# Fitting a minibinder to a Flavobacteriaceae glucuronosyltransferase

How can a small protein cover oily side chains, satisfy the backbone of a strand and accommodate nearby charges, all at once? That was the problem posed by a site on our target, a putative N-acetylgalactosaminyl-diphosphoundecaprenol glucuronosyltransferase from Flavobacteriaceae.

The target sequence, possibly one domain of the protein, was: MQTDDLWKPQKLEKQLKFMLAYNANVSFSSYDLMTENGKHLSKTVKALPKLSYKKFLKCNYIGNLTGMYNAKTLGKIYAPNLRKCQDWLLWLSAVKKSNKPAIGLKESLAIYRVRKNSISANKFNLLKYNYLVYRRGLGFSVLKSLYCLTLFLAEYFFVKSKQTVTSQKM

The starting minibinder, 71 residues long, was: DEEKEKQEKMIKKIVKAVYKALKEHRKKRGSPYPYSSAQIFVDGDLKKMKGPLKVTVYDDGEPVYVNVNLD

Predicted starting complex, target first:
């Protein structure tokens, strides 16, 4: 069975044009969801038009499969060696170095495969790994990490959950 | 206009080079092409639309290095 997430055919061309048009250092896009077996879920995670570092600290708003950055401007970005947290930390670092918001492309350019054993499917792992992002990935104190975790929970359940919309055709 | 046309040519050259490299990489692995999950970063000055560019795409955790010469 195929386990990869998918790019849509024109992703690279559209996203490169988008980065040039907006003079972006970091860009990302909306993406569709499919089951582990490859069936489309008729759902799209909508990209925010602009994503500040402060907003991005509250919740992981960049689908890793959709991210692109300009290494000439930012240099090569290295993620900390922190398993299961590396993608969010990489893009947080890129946005911080950019000193500009990441720019979201509204069009869905990719299809993400939802796995049953994902971090978000288990609330204990959700709390654990997001705490580790703050505590070990970003080096925040215990108290600051716990505070950020409470902001994450609020953002995840009351704000980010509204980014997933039913695709047209229903 | 004239600057937009140069951008289009540059982008098509980059896209062609990247998909060629991804197709070759995927052929060696026996994986389906052309759709993959990847981080992309571009090292080079896209605004100058000249000179060497290095594009790195992570395909299933493995880097694919693509050199593009815009001259």
């Amino acid at each position: 069975m195929q386990t990869d997430d998918l790019w849509k055919p024109q992703k690279l061309e559209k996203q490169l044009k988008f980065m040039l048009a907006y003079n972006a250092n970091v860009s990302f896009s909306s993406y569709d969801l499919m089951t582990e077996n490859g069936k489309h879920l008729s759902k799209t995670v909508k990209a925010l038009p602009k994503l500040s570092y402060k907003k991005f600290l509250k919740c992981n708003y960049i689908g890793n499969l959709t991210g692109m950055y300009n290494a000439k401007t930012l240099g090569k970005i290295y993620a900390p060696n922190l398993r299961k947290c590396q993608d969010w930390l990489l893009w947080l670092s890129a946005v911080k170095k950019s000193n500009k918001p990441a720019i979201g492309l509204k069009e869905s350019l990719a299809i993400y495969r939802v796995r049953k054993n994902s971090i978000s499917a288990n609330k204990f792992n959700l709390l654990k790994y997001n705490y580790l992002v703050y505590r070990r990935g970003l080096g925040f104190s215990v108290l600051k990490s716990l505070y950020c975790l409470t902001l994450f929970l609020a953002e995840y359940f009351f704000v980010k959950s509204k980014q997933t919309v039913t695709s047209q055709k229903m | 206009d004239e600057e937009k046309e140069k951008q289009e040519k540059m982008i098509k050259k980059i896209v062609k080079a990247v998909y060629k490299a991804l197709k070759e990489h995927r052929k060696k692995r026996g994986s389906p092409y052309p759709y993959s999950s990847a981080q992309i970063f571009v090292d080079g000055d896209l605004k100058k639309m000249k000179g060497p560019l290095k594009v790195t795409v992570y395909d299933d955790g493995e880097p694919v290095y693509v050199n593009v010469n815009l001259d």

Every structure here was computed, and every effect on binding came from a calculated score rather than a measurement.

At the start, the binder's first helix lay against target L12, E13, L16, K17 and L20. Its first strand made backbone hydrogen bonds to target Y69, A71 and K72, and several of its side chains gathered around target W7. Each mutant was compared with the parent sequence, meaning the best design up to that point.

## I14K

The I14K mutant was a poorer predicted binder. In the binder's first helix, I14 had rested against target L16, whereas lysine found no lasting partner. Replacing a branched hydrocarbon with a flexible, charged side chain probably left that leucine less well covered. The parent sequence kept isoleucine.

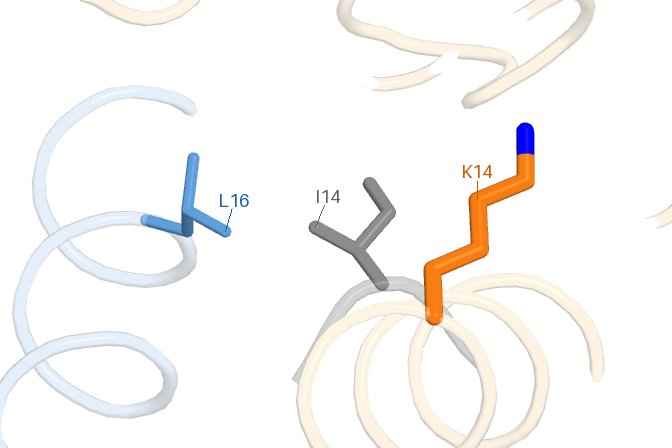
Binder change I14K beside target L16, with the old side chain gray, the new one orange and the target blue. In every panel, a dashed line is a polar contact in that particular model; the discussion ignores those that don't recur across predictions.

## V18I and G44A

Together, V18I and G44A were inferior by the score, and neither was kept. Binder position 18, in the helix, still met target L12, and loop position 44 still only grazed target N70 and K72. Elsewhere, binder I14, Y19 and D43 lost touch with target L16, W7 and A71, respectively. Added bulk may have shifted the fit, but neither change could be blamed alone.

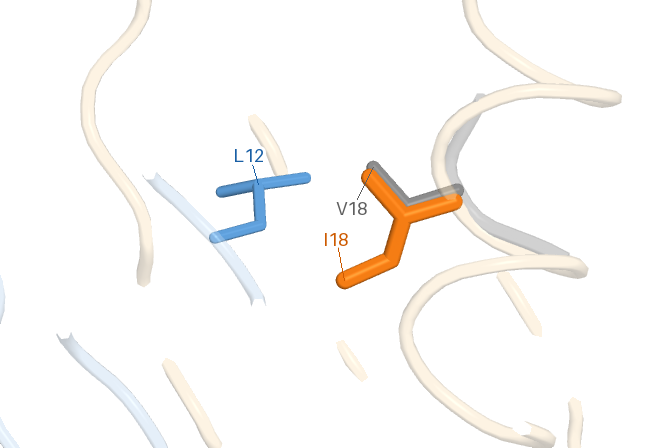
Binder change V18I with target L12.

## V15L

The helix change V15L was predicted to be deleterious. Leucine reached target L12 and E13, just as valine had, but binder I11 came away from target L16 and binder D43 from target A71. Both side chains are hydrophobic, so shape was the likely difficulty: the longer leucine may have nudged the helix out of place. Valine stayed.

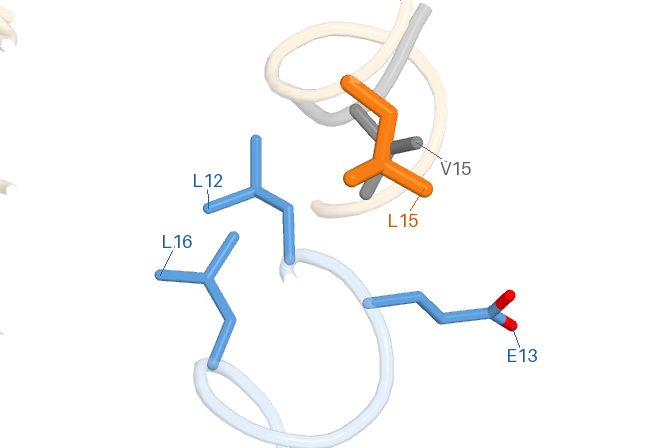
Binder change V15L among target L12, E13 and L16.

## Y19N

Y19N was predicted to be neutral, leaving the parent sequence as it was. From the binder helix, tyrosine had leaned on target W7 and L12 and hydrogen-bonded to the backbone of target P9. The much shorter asparagine held none of these contacts. An unfavorable approach between binder D60 and target D4 also disappeared, but the contacts did not establish why losing the ring cost so little.

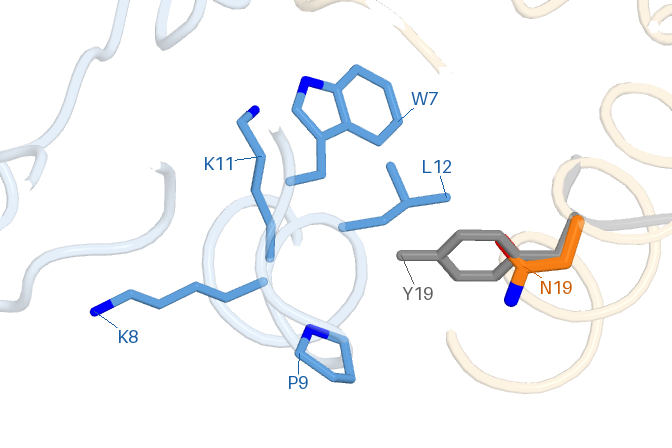
Binder change Y19N near target W7, P9 and L12.

## K12P and V15M

The mutant carrying K12P and V15M was far less likely to bind, by the model, and was discarded. Binder K12 had only brushed target E13, and proline made no stable contact. Methionine at binder position 15 still touched target L12 and E13, while binder I11 lost target L20.

Proline lacks the backbone amide hydrogen that a helix uses for bonding, and methionine, like leucine before it, may have been too long for valine's place. Either change, or both, could have caused the large drop.

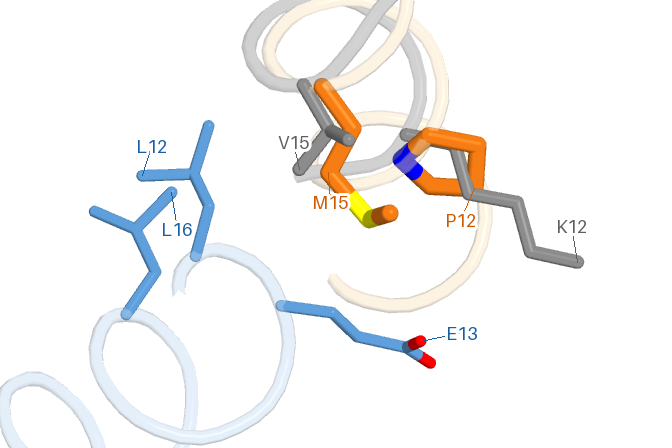
Binder changes V15M and K12P with target L12, E13 and L16.

## R26Q

R26Q left the score about where it was and was not adopted. The binder's helical arginine had formed a salt bridge with target D4, and uncharged glutamine made no persistent contact. That ion pair apparently contributed little, as often happens when water competes for both charges.

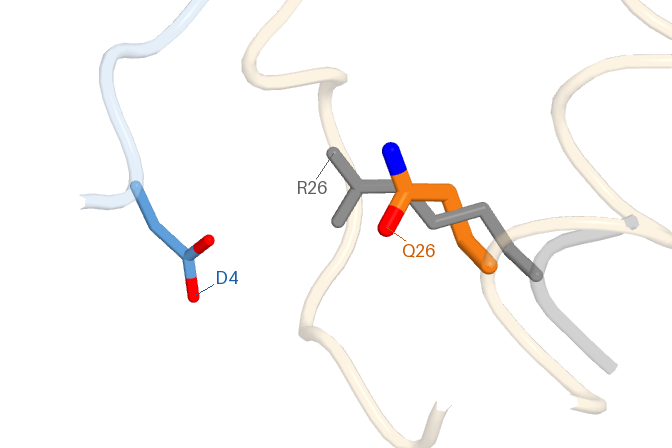
Binder change R26Q with target D4.

## A38G

The A38G mutant was about as likely to bind as the parent sequence, by the model. Alanine, in the binder's first strand, had set its methyl group against target W7. Glycine merely skimmed target W7, N64 and L65, and binder I11 lost target L20. The methyl seemed dispensable, but removing it brought no advantage, so alanine remained.

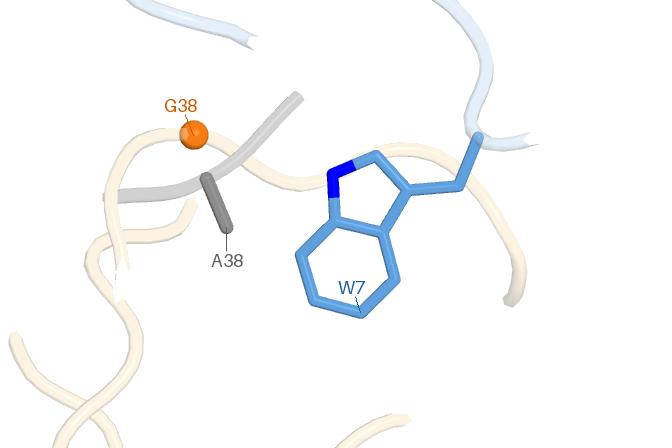
Binder change A38G beside target W7.

## Y35F

The loop change Y35F was neutral in the prediction and was not carried forward. Phenylalanine lay against target W7 as tyrosine had. The two differ only by a hydroxyl group, which apparently added little here.

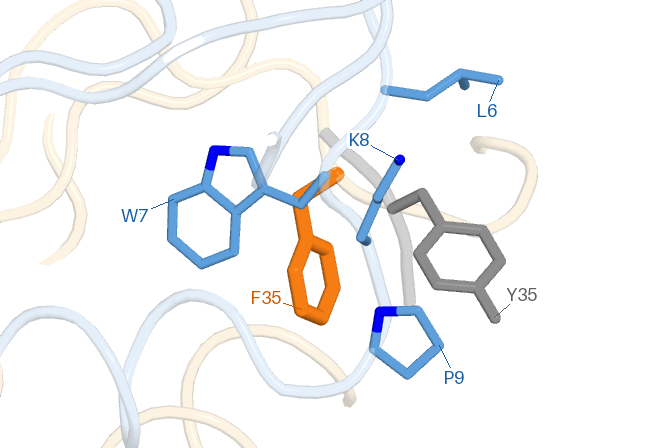
Binder change Y35F with target L6, W7, K8 and P9.

## Y35M and S36L

Combining Y35M with S36L gave a comparable predicted binder, and the parent sequence stood. Methionine preserved the loop's contact with target W7, but leucine lost the backbone hydrogen bond that binder S36 had made to that residue. Binder D45 gained a contact with target K72. An aromatic ring seemed unnecessary at position 35, although the two changes could have offset each other.

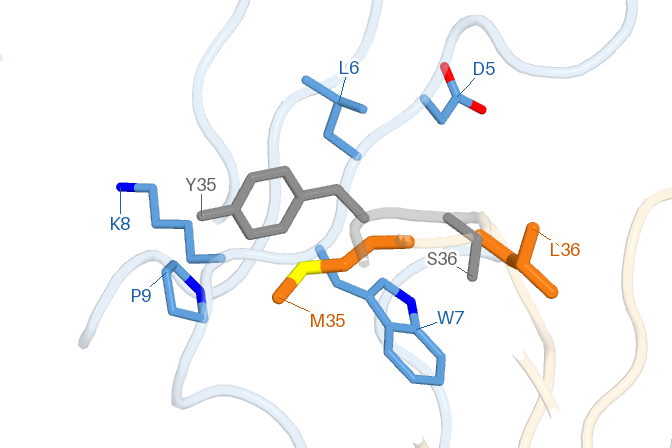
Binder changes Y35M and S36L along target D5 through P9, including W7.

## S36P

S36P was neither superior nor inferior by the score, and serine stayed. The backbone hydrogen bond to target W7 vanished again, and proline offered no lasting contact in return. With the preceding mutant, this suggested that the binder loop did not depend on that bond.

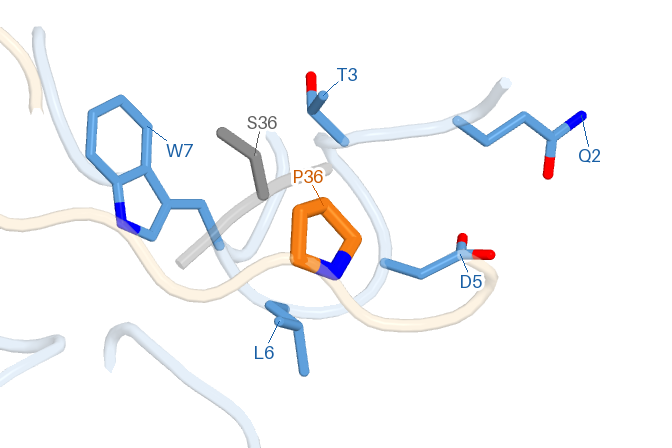
Binder change S36P near target D5, L6 and W7.

## Q39V

The strand change Q39V was predicted to be neutral and was not retained. Glutamine had hydrogen-bonded to target N64 while touching both it and target W91. Valine gave up N64 and settled against target Y69 and W91. A polar interaction may have been traded for nonpolar contact of similar worth.

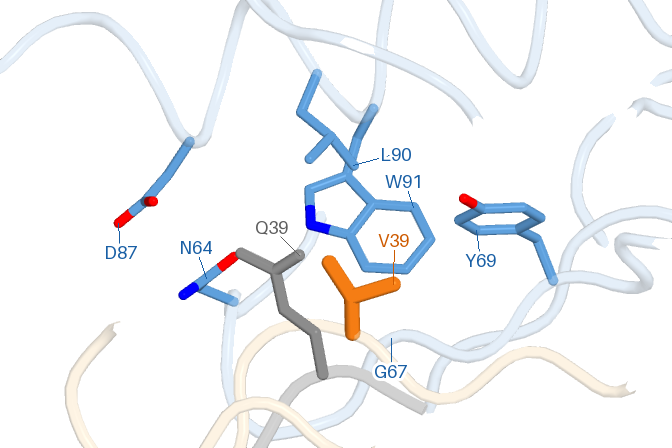
Binder change Q39V among target N64, Y69 and W91.

## D43F

The D43F mutant was level with the parent sequence by the score and did not replace it. On the binder's first strand, aspartate and phenylalanine each touched only target A71. The large ring found no additional partner, which may be why extra hydrophobic surface earned nothing.

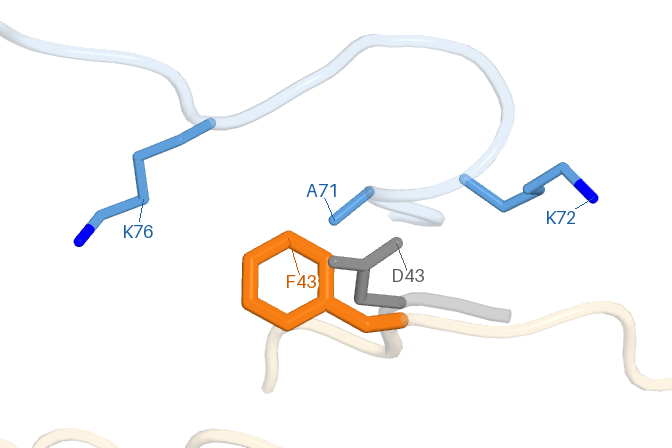
Binder change D43F with target A71, K72 and K76.

## Q39Y and F41I

The mutant with Q39Y and F41I was a better predicted binder and became the parent sequence. Tyrosine at binder position 39 lost glutamine's hydrogen bond but spread across target N64, G67, L90 and W91. Two places along the strand, isoleucine kept phenylalanine's contacts with target Y69 and A71 while releasing target K76. Binder V42 gained a contact with target M68 and lost its backbone bond to target K72.

The broad tyrosine ring may have covered the patch more fully than glutamine or valine could, and isoleucine, branched near the backbone, generally suits a strand. The two changes arrived together, so the credit belonged to the pair.

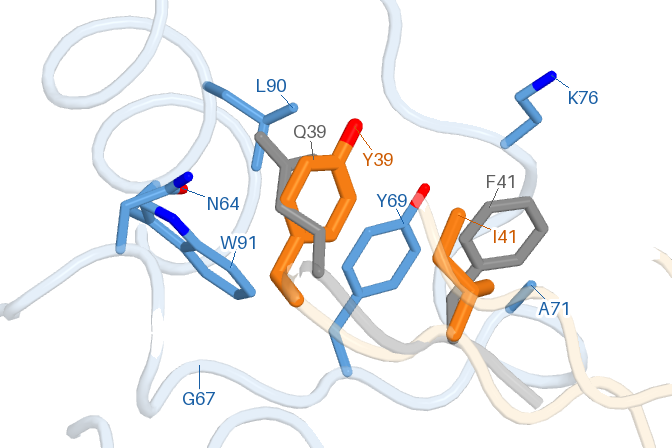
Binder changes Q39Y and F41I with target N64, G67, Y69, A71, K76, L90 and W91.

## I40V

On that new parent sequence, I40V was predicted to be beneficial, and it was carried forward. Valine preserved the strand's backbone hydrogen bonds to target G67 and Y69 and its side-chain contacts with target W7 and M68. Although smaller by one carbon, it also reached target L12. Perhaps the trimmed side chain let the surfaces settle together more comfortably.

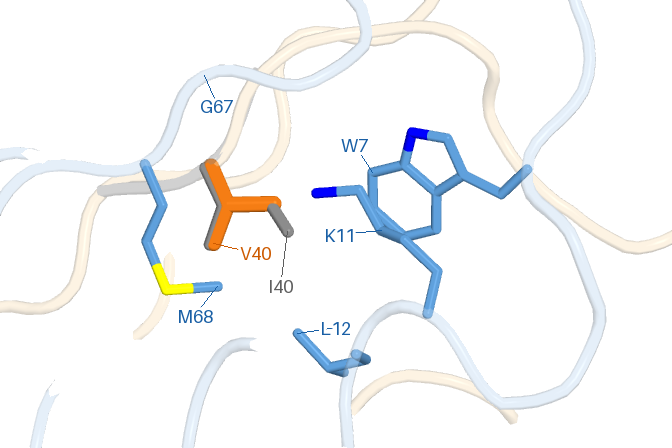
Binder change I40V among target W7, L12, G67 and M68.

## D59V

D59V was superior by the score and joined the parent sequence. Neither aspartate nor valine, in the binder's second strand, held a steady contact with the target. Elsewhere, binder Y35 gained target T3 and binder Y39 lost target N64, so the contacts offered no clear explanation. Valine may have steadied the strand, or removing a negative charge may have helped near acidic target D4.

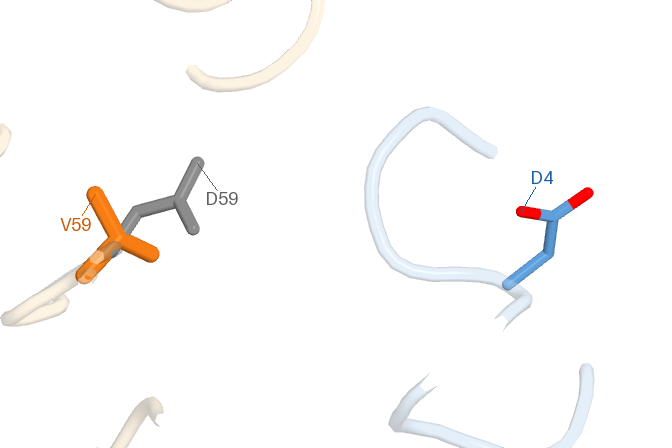
Binder change D59V with target D4.

## V40E

V40E made the design less likely to bind, by the model, and valine was retained. Glutamate kept the strand's backbone bonds, touched target W7, L12 and M68, and even formed a salt bridge with target K11. However, binder G44 lost its backbone hydrogen bond to target N70. Stripping water from a carboxylate to place it among nonpolar side chains probably cost more than the ion pair returned.

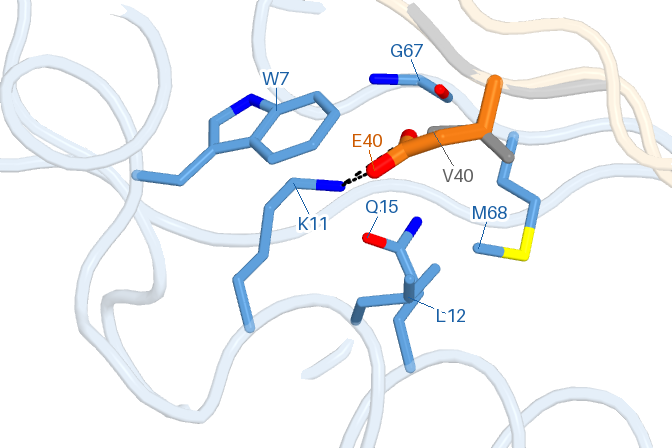
Binder change V40E among target W7, K11, L12 and M68.

## Q39Y, I40V, F41I and D59V together

The best design overall carried Q39Y, I40V, F41I and D59V. It was a far better predicted binder than the starting design, and its interface was modelled with confidence.

Its sequence was: DEEKEKQEKMIKKIVKAVYKALKEHRKKRGSPYPYSSAYVIVDGDLKKMKGPLKVTVYVDGEPVYVNVNLD

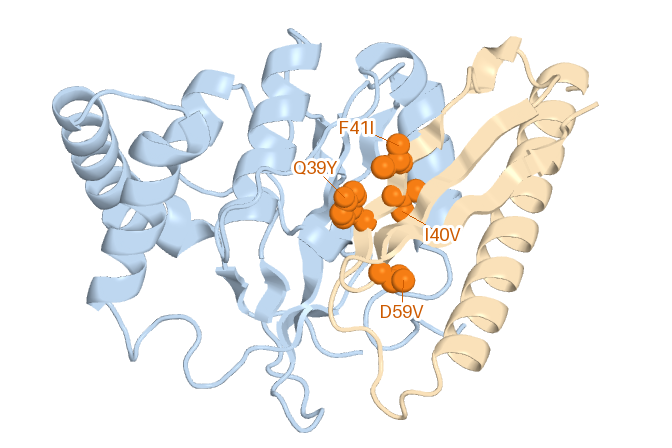
The whole final complex, with the target pale blue, the binder pale orange and the side chains changed by Q39Y, I40V, F41I and D59V as orange spheres.

So what did this target want from a binder? The predictions favored a strand whose backbone paired with target G67, Y69 and A71, carrying well-fitted, largely nonpolar side chains. That meant a compact valine at binder position 40 against target W7 and M68, flanked by the combination of tyrosine at 39, over target L90 and W91, and isoleucine at 41, beside target Y69 and A71. They also favored valine over aspartate at binder position 59, despite its lack of steady contact.

Along the helix, the predictions favored keeping hydrophobic I14 against target L16 and small, branched V15 against target L12 and E13. Binder I11 and V18 completed that face, though neither was changed alone. Binder positions 19, 26, 35, 36, 38 and 43 tolerated the replacements tried.

The things to avoid, by the model, were lysine at binder position 14, glutamate at 40, longer side chains at 15 and, less certainly, proline within the helix or added bulk at 18 and 44. Close nonpolar fit around a paired strand appeared to matter more than side-chain hydrogen bonds or salt bridges.